# Editing a minibinder against a phage HAD-like protein

The target is a HAD-like domain containing protein from an uncultured Caudovirales phage, possibly just one domain of it. The site is largely helical and mixes hydrophobic side chains with charged and polar ones.

Target sequence: MKRYHSDFFINRLIKEWLSHDRLIIACDLDDTIIPYNPELAESCTETVELIKACQEEGILFIINTARENHKLQRGKQQVEELGIVVHSVNEMPPDWHAPYGLAGKVYANIFLDDRGGLDCTKKQLHETLKIVKLIRENNGTTEHSSDQEV

Starting minibinder, 92 residues: SSEEVMENYMKALYYLYNILAEVAKTPEQKALAEKYKKIIDDFKANLDKMTDEEQLKKAKKILRKLHKKVMKAIKRAIENGDLKLPYQKKKN

A model of the two together, with the target as the first chain:
């Protein structure tokens, strides 16, 4: 029947983010954050804003793209100009180790790609972020002055 | 809105419970997870009956306390070594 659904995936993302105090996001460029198709311009803008919001809570951001050479460099620059810190491109950052082999793959907790169910993964990431923020707010402890001020 | 805020806190609490239930390994941890499930469900039922803003404000304080307790239980279960990620940054 159906075993796994959005709640399971969101629970796993929350657990991973809280356990390591950051989330690893791998993101495609074309029609995911840089509109190649003009019809997807709003979608790309929404994706960028979501990534920037996630960045405030701690992420490792990896560009995962088929672009090469000067097109890749231009795309990376565009992403950085939007205010996103890029930690690596098509690979894990140089000071990272997997506990086991990756077989040439990029490892991430979530993959954002217009060809990978982007609407669904963006909703899952948005919900995960909202929950992590709430949990961290509550575990920031002594908000006594906030609660007593009014 | 304060209803929207409370709904998000309840949602977060159920996510925390689901995590606790997943990471609970020992009989004691599993019993604790079951205890929190009952407390959370009872709280949700009471919350659905509340219509007064003053009641909701008091409920929010209780809900924040539940968040902290469940999160503490999760952290203790994870510190016992049951969460493993396939990729971690190298320690110096």
């Amino acid at each position: 029947m159906k075993r796994y659904h959005s709640d399971f995936f969101i629970n796993r993302l929350i657990k991973e983010w809280l356990s390591h105090d950051r989330l690893i996001i791998a993101c495609d460029l074309d029609d995911t954050i840089i509109p190649y198709n003009p019809e997807l311009a709003e979608s790309c803008t929404e994706t960028v804003e979501l990534i920037k919001a996630c960045q405030e809570e701690g992420i490792l951001f990896i560009i995962n793209t088929a672009r090469e050479n000067h097109k890749l460099q231009r795309g990376k620059q565009q992403v950085e100009e939007l205010g996103i810190v890029v930690h690596s491109v098509n690979e894990m950052p140089p000071d990272w180790h997997a506990p086991y082999g990756l077989a040439g793959k990029v490892y991430a907790n979530i993959f954002l790609d217009d060809r990978g169910g982007l609407d669904c993964t963006k909703k899952q990431l948005h919900e995960t972020l909202k929950i992590v923020k709430l949990i961290r707010e509550n575990n920031g402890t002594t908000e006594h002055s906030s609660d007593q001020e009014v | 809105s304060s209803e929207e805020v409370m709904e998000n806190y309840m949602k977060a609490l159920y996510y925390l419970y689901n995590i606790l239930a997943e990471v609970a390994k020992t009989p004691e941890q599993k019993a604790l997870a079951e205890k929190y499930k009952k407390i959370i469900d009872d709280f949700k039922a009471n919350l659905d009956k509340m219509t007064d803003e003053e009641q909701l404000k008091k409920a929010k304080k209780i809900l924040r306390k539940l968040h902290k307790k469940v999160m503490k239980a999760i952290k203790r279960a994870i510190e016992n070594g049951d969460l493993k990620l396939p990729y971690q940054k190298k320690k110096n």

All structures and effects on binding here are computed, not measured. Each candidate is made from the best design so far, called the reference, and its edits are kept only if predicted binding improves.

## 1. L85F, P86Y, Y87F

In the binder's tail loop, Leu85 touches target His20, Pro86 touches target Tyr107, and Tyr87 meets target Met92, Trp96, His97, Ala98 and Tyr107. Suppose L85F, P86Y and Y87F were present. Would this become a poorer binder?

No, it is predicted to be far better, and it becomes the reference. The pose shifts: Phe85 rests on target Lys15, Leu18 and Ser19, and Phe87 on target Leu18, Ile135 and Asn139. Tyr86 lies along target Ser19 to Asp21, forming a backbone hydrogen bond with Leu18. Burying rings around that leucine plausibly helps, though no single edit can be credited.

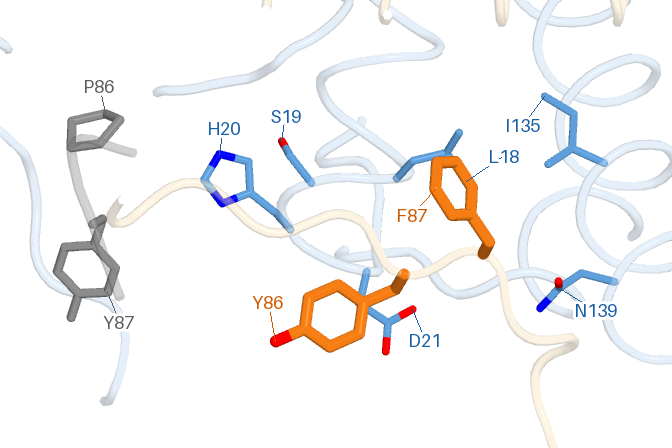
Y87F and P86Y (old side chains gray, new orange) near target Leu18, His20 and Ile135 (blue). Dashes in these pictures mark polar contacts in a single prediction; the text follows the consensus of the predictions, so the two can differ.

## 2. L16Y, F85Y

Binder Leu16, in helix 1, touches target Ile135, and tail Phe85 covers target Lys15, Leu18 and Ser19. Judge L16Y with F85Y: does binding drop?

Yes, predicted binding drops steeply. No reliable pose emerges, but these partly greasy spots may resist added bulk or hydroxyl groups.

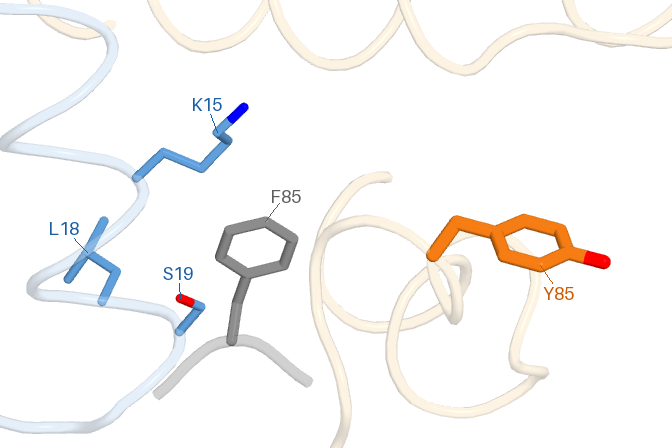
F85Y beside target Lys15, Leu18 and Ser19.

## 3. Y15W, Q88S

Binder Tyr15, in helix 1, hydrogen-bonds to target Asp7 and contacts Ile10, Asn11, Ile14 and Ile131. Tail Gln88 grazes target Arg136, Asn139 and Gly140. Rank Y15W with Q88S against the reference: which binds more strongly?

The candidate is predicted to be stronger and becomes the reference. In a shifted pose, Trp15 hydrogen-bonds to the backbone of target Asn11 and spans Ile14, Lys15, Leu18 and Ile135. Ser88 hydrogen-bonds to target Asn139, and binder Glu4 gains a salt bridge to target Lys130. The broad indole probably suits this hydrophobic patch, though either edit could contribute.

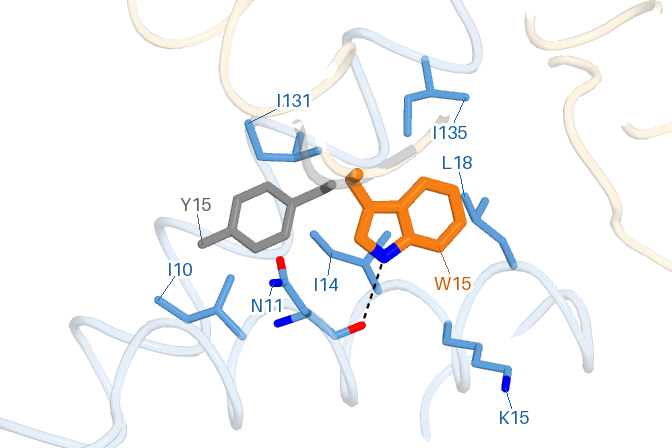
Y15W among target Asn11, Ile14, Leu18 and Ile135.

## 4. E4F, F87P

Binder Glu4, in helix 1, pairs with target Lys130, and Phe87 contacts target Leu18, Ile135 and Asn139. Suppose E4F and F87P were made. Would binding suffer?

Yes, it is predicted to be much poorer. The placement is uncertain, but losing a charge pair and an aromatic anchor is a plausible cause.

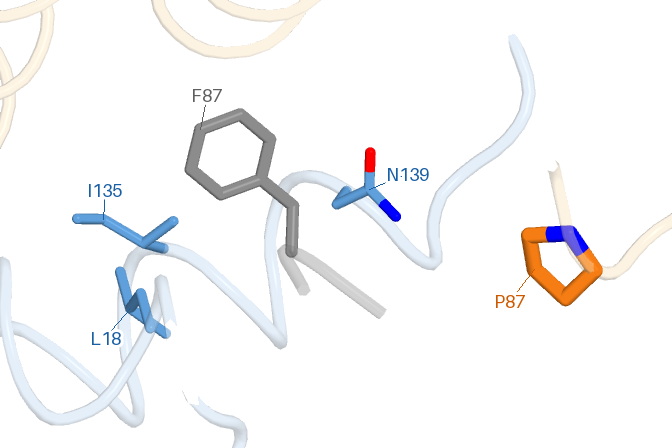
F87P near target Leu18, Ile135 and Asn139.

## 5. K11Y, K89E

Binder Lys11, in helix 1, forms a salt bridge with target Glu127, while tail Lys89 lies against target Arg136 and Glu137. Judge K11Y with K89E: does binding fall?

Yes, modelled binding falls sharply. Tyr11 hydrogen-bonds to target Asn11 and touches Ile131, but Glu89 finds no lasting partner. The pose shifts, and binder Tyr86 loses its backbone bond. The new contacts apparently cannot repay these losses.

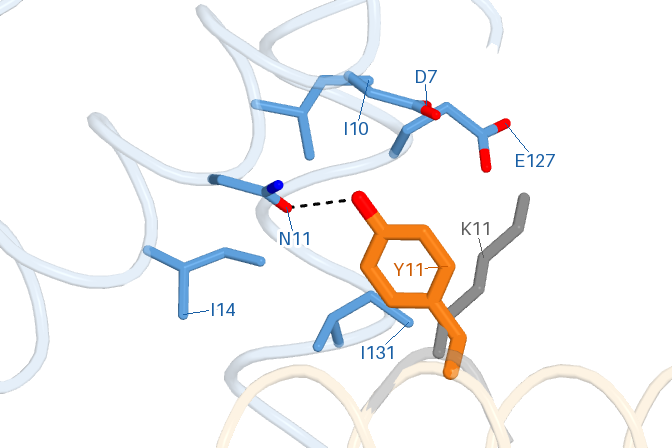
K11Y near target Asn11, Glu127 and Ile131.

## 6. W15N, K68L

Binder Trp15 covers the patch around target Ile14, and Lys68, in binder helix 3, hydrogen-bonds to the backbone of target Thr141. Rank W15N with K68L against the reference: which is stronger?

The reference, by a wide predicted margin. Asn15 reaches only target Ile14 and Ile131, while Leu68 touches target Thr142. A small amide likely covers the patch poorly, and leucine's side chain cannot hydrogen-bond.

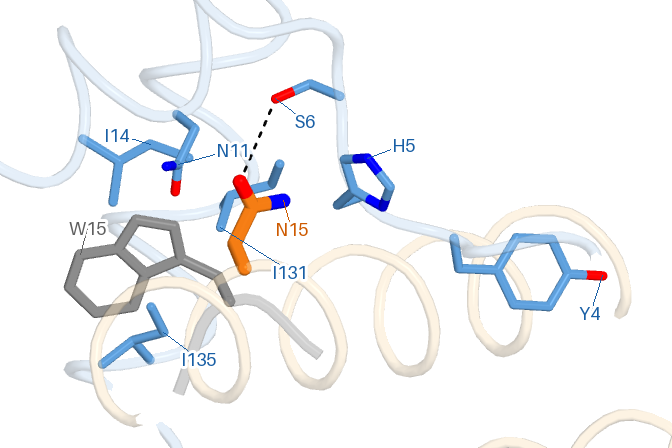
W15N among target Asn11, Ile14, Ile131 and Ile135.

## 7. E22Y, R64Y, K68Y

Binder Glu22, in helix 1, pairs with target Lys15. On helix 3, Arg64 brushes target Asn138 and Lys68 bonds to target Thr141. Suppose E22Y, R64Y and K68Y were present. Would the binder be poorer?

Yes, far poorer in the prediction. Without a dependable pose, the loss of two polar links is only a possible explanation.

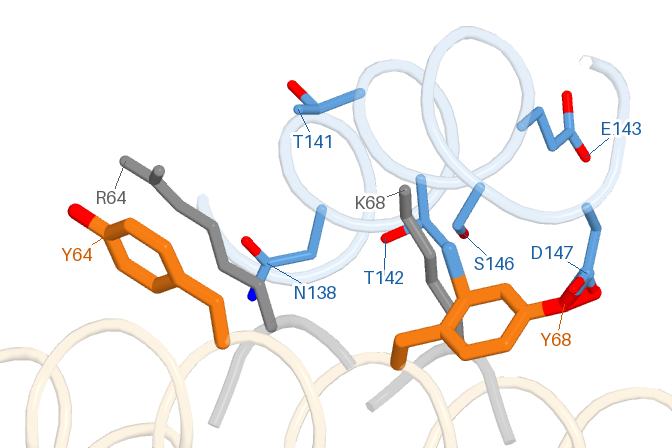
K68Y and R64Y near target Asn138, Thr141 and Thr142.

## 8. E4N, K68L, S88E

Binder Glu4, Lys68 and Ser88 make polar links to target Lys130, Thr141 and Asn139, respectively. Judge E4N, K68L and S88E together: does binding drop?

Yes, computed binding drops greatly, with no trustworthy pose. Disturbing three polar links at once may be too costly.

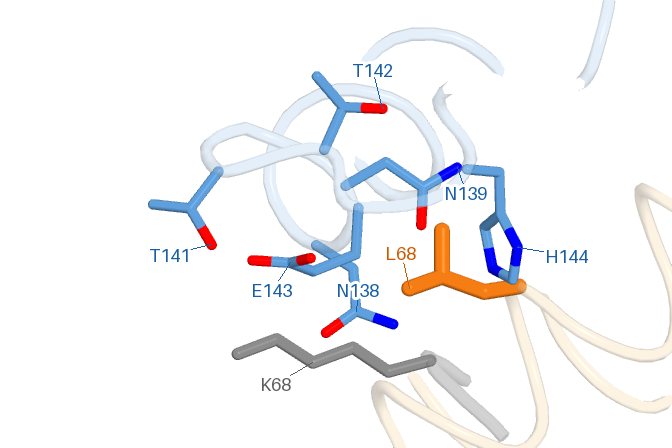
K68L near target Asn138, Thr141 and Thr142.

## 9. I19G, K90H

Binder Ile19, in helix 1, leans on target Lys15. Tail Lys90 forms a salt bridge and hydrogen bond with target Asp21 and touches Glu57 and Arg136. Rank I19G with K90H against the reference: which binds more tightly?

The reference is predicted to bind far more tightly. The candidate sits differently, with Gly19 skimming target Asn11 and Lys15, and His90 just reaching target His97. Glycine removes packing and may loosen the helix, while mostly neutral histidine is probably a weak partner for aspartate.

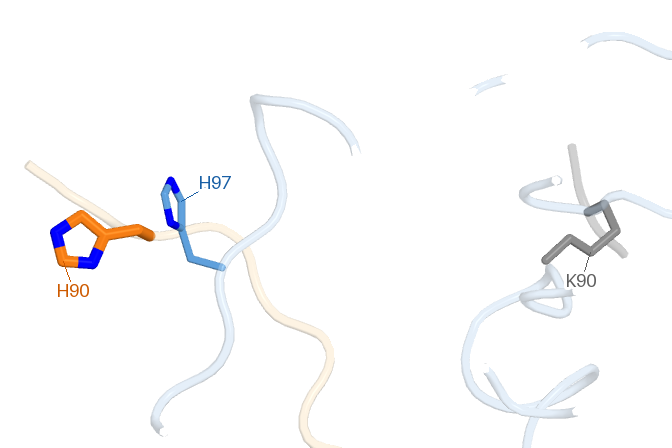
K90H with target His97.

## 10. W15M, Y86S, S88L

Binder Trp15 covers the hydrophobic patch, Tyr86 lines target Ser19 to Asp21, and Ser88 bonds to target Asn139. Suppose W15M, Y86S and S88L were made. Would binding weaken?

Yes, it is expected to weaken greatly. In a shifted pose, Met15 keeps target Asn11, Ile14 and Lys15 but misses Leu18 and Ile135. Binder Ser86 and Leu88 hardly make contact, and Lys90 loses its bonds to target Asp21. Reduced aromatic coverage likely contributes.

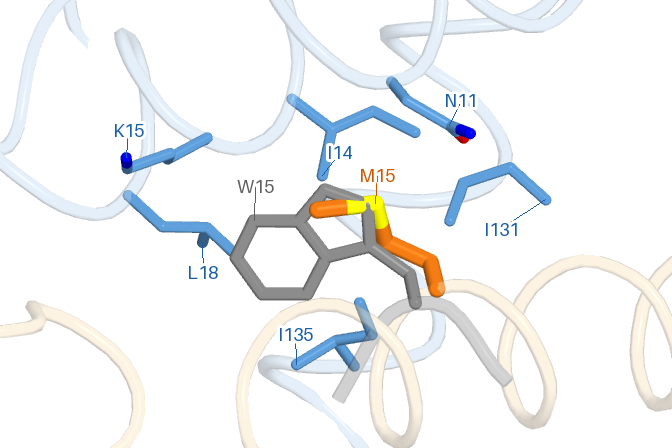
W15M among target Ile14, Lys15, Leu18 and Ile135.

## 11. E22R, K89R

Binder Glu22 pairs with target Lys15, and binder Lys89 touches target Arg136 and Glu137. Judge E22R with K89R: does binding decline?

Yes, predicted binding declines steeply. The pose is unresolved, but Arg22 would plausibly repel the lysine that glutamate attracts.

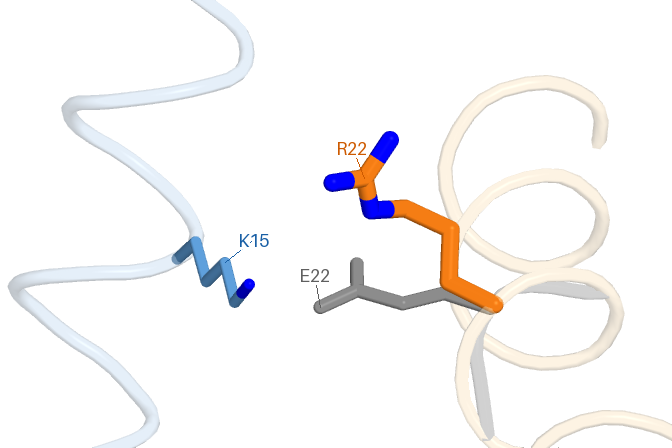
E22R with target Lys15.

## 12. I19L, E22Q, K75R

Binder Ile19 and Glu22 both engage target Lys15, while Lys75, in helix 3, hydrogen-bonds to target Asn139. Rank I19L, E22Q and K75R together against the reference: which is stronger?

The reference is computed to be much stronger. In a different pose, Leu19 touches target Ile14 and Lys15, Gln22 makes only glancing contact, and Arg75 has no steady partner. The edits look mild, but the lost salt bridge and hydrogen bond may matter.

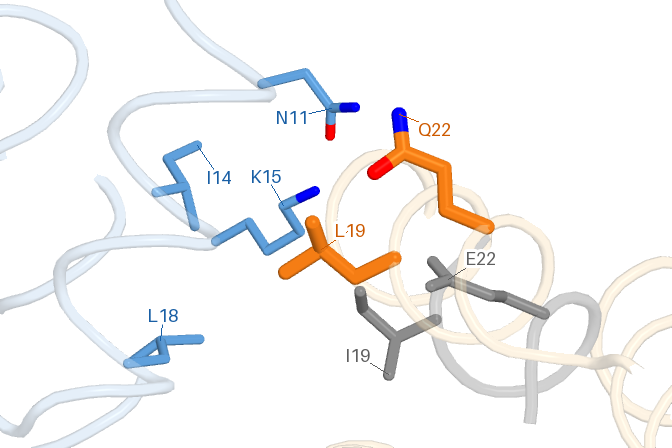
I19L and E22Q near target Asn11, Ile14 and Lys15.

## 13. K11M, M71V, Y86D

Binder Lys11 pairs with target Glu127, Met71 in helix 3 rests on target Asn138 and Asn139, and Tyr86 lines target Ser19 to Asp21. Suppose K11M, M71V and Y86D were present. Would the binder be worse?

Yes, much worse by prediction. The pose shifts, with Met11 touching target Ile131 and Val71 scarcely reaching target Asn139. Asp86 keeps the backbone bond but sits near target Asp21, so repulsion probably compounds the lost contacts.

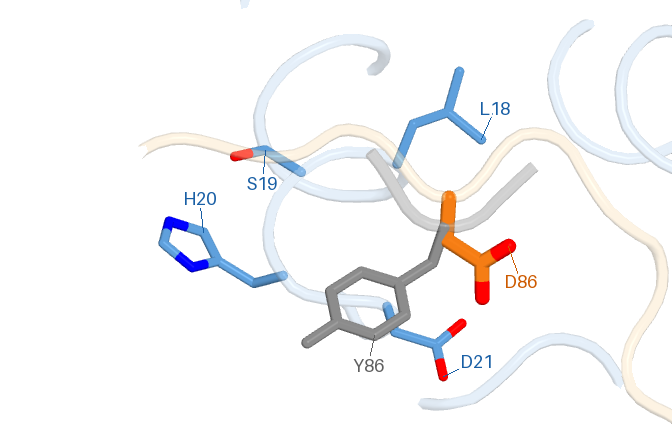
Y86D beside target Leu18, Ser19, His20 and Asp21.

## 14. K75Y, Y86R, K90R

Binder Lys75 bonds to target Asn139, while binder Tyr86 and Lys90 flank target Asp21. Judge K75Y, Y86R and K90R together: does binding drop?

Yes, modelled binding drops heavily. Arginine might seem suited to an acidic neighbor, but no convincing pose emerges, so contacts cannot explain the result.

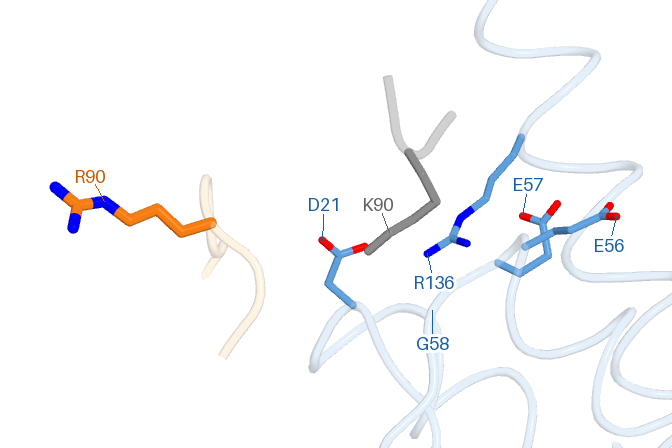
K90R near target Asp21, Glu57 and Arg136.

## 15. K68S, M71H

Binder Lys68 bonds to target Thr141, and binder Met71 lies on target Asn138 and Asn139. Rank K68S with M71H against the reference: which binds better?

The prediction strongly favors the reference. The candidate's placement is unclear; serine may be too short and histidine less adaptable than methionine.

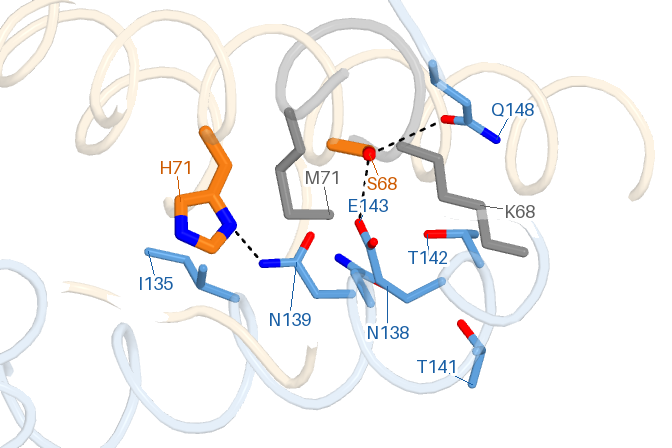
K68S and M71H near target Asn138, Asn139 and Thr141.

## 16. N8D, K89P

Binder Asn8, in helix 1, grazes target Glu127, Lys130, Ile131 and Leu134. Tail Lys89 touches target Arg136 and Glu137. Suppose N8D and K89P were made. Would binding be poorer?

Yes, far poorer as modelled. Asp8 gains a salt bridge to target Lys130, but the pose changes and Pro89 merely brushes target Asp95. Proline may restrict the tail's shape enough to outweigh that gain.

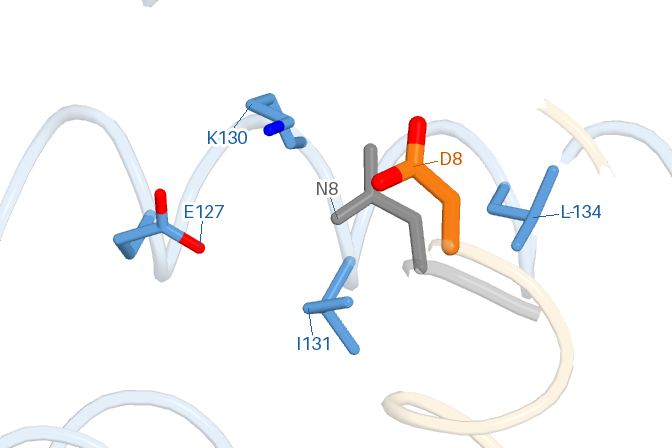
N8D near target Glu127, Lys130, Ile131 and Leu134.

## 17. K11M, L16A, Y86W

Binder Lys11 pairs with target Glu127, Leu16 touches target Ile135, and Tyr86 lines target Ser19 to Asp21. Judge K11M, L16A and Y86W together: does binding fall?

Yes, predicted binding falls a long way, and no pose is reliable. Lost charge, reduced packing or an oversized ring could each be responsible.

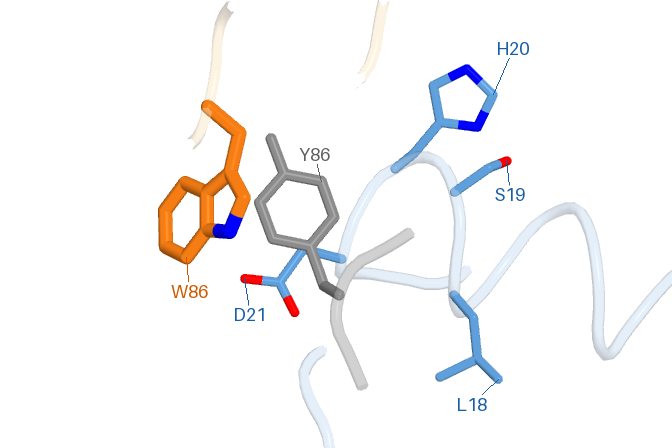
Y86W beside target Leu18, Ser19, His20 and Asp21.

## What this target wants

The best design is candidate 3, carrying Y15W, L85F, P86Y, Y87F and Q88S. It is predicted to bind far better than the start, with a confidently modelled interface.

Final sequence: SSEEVMENYMKALYWLYNILAEVAKTPEQKALAEKYKKIIDDFKANLDKMTDEEQLKKAKKILRKLHKKVMKAIKRAIENGDLKFYFSKKKN

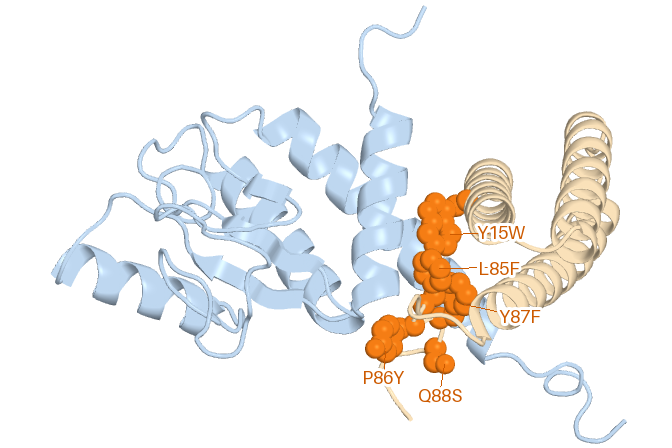
The final complex, with the target pale blue, the binder pale orange and changed side chains as orange spheres.

The predictions favor hydrophobic coverage around target Ile14, Lys15, Leu18 and Ile135, supplied by binder Trp15, Leu16, Ile19, Phe85 and Phe87. Binder Tyr86 adds a backbone bond and packing along target Ser19 to Asp21.

Around this core they favor matched charges: binder Glu4, Lys11, Glu22 and Lys90 opposite target Lys130, Glu127, Lys15 and Asp21, respectively. Binder His67, Lys68, Lys75 and Ser88 offer hydrogen bonds to the target stretch from Asn138 to Thr141, with binder Met71 and Lys89 packed nearby.

They disfavor candidates that shrink the aromatic anchors, break salt bridges, bring new like charges together, or put glycine or proline at contact positions. Because every candidate combines edits, these preferences for individual positions remain inferences.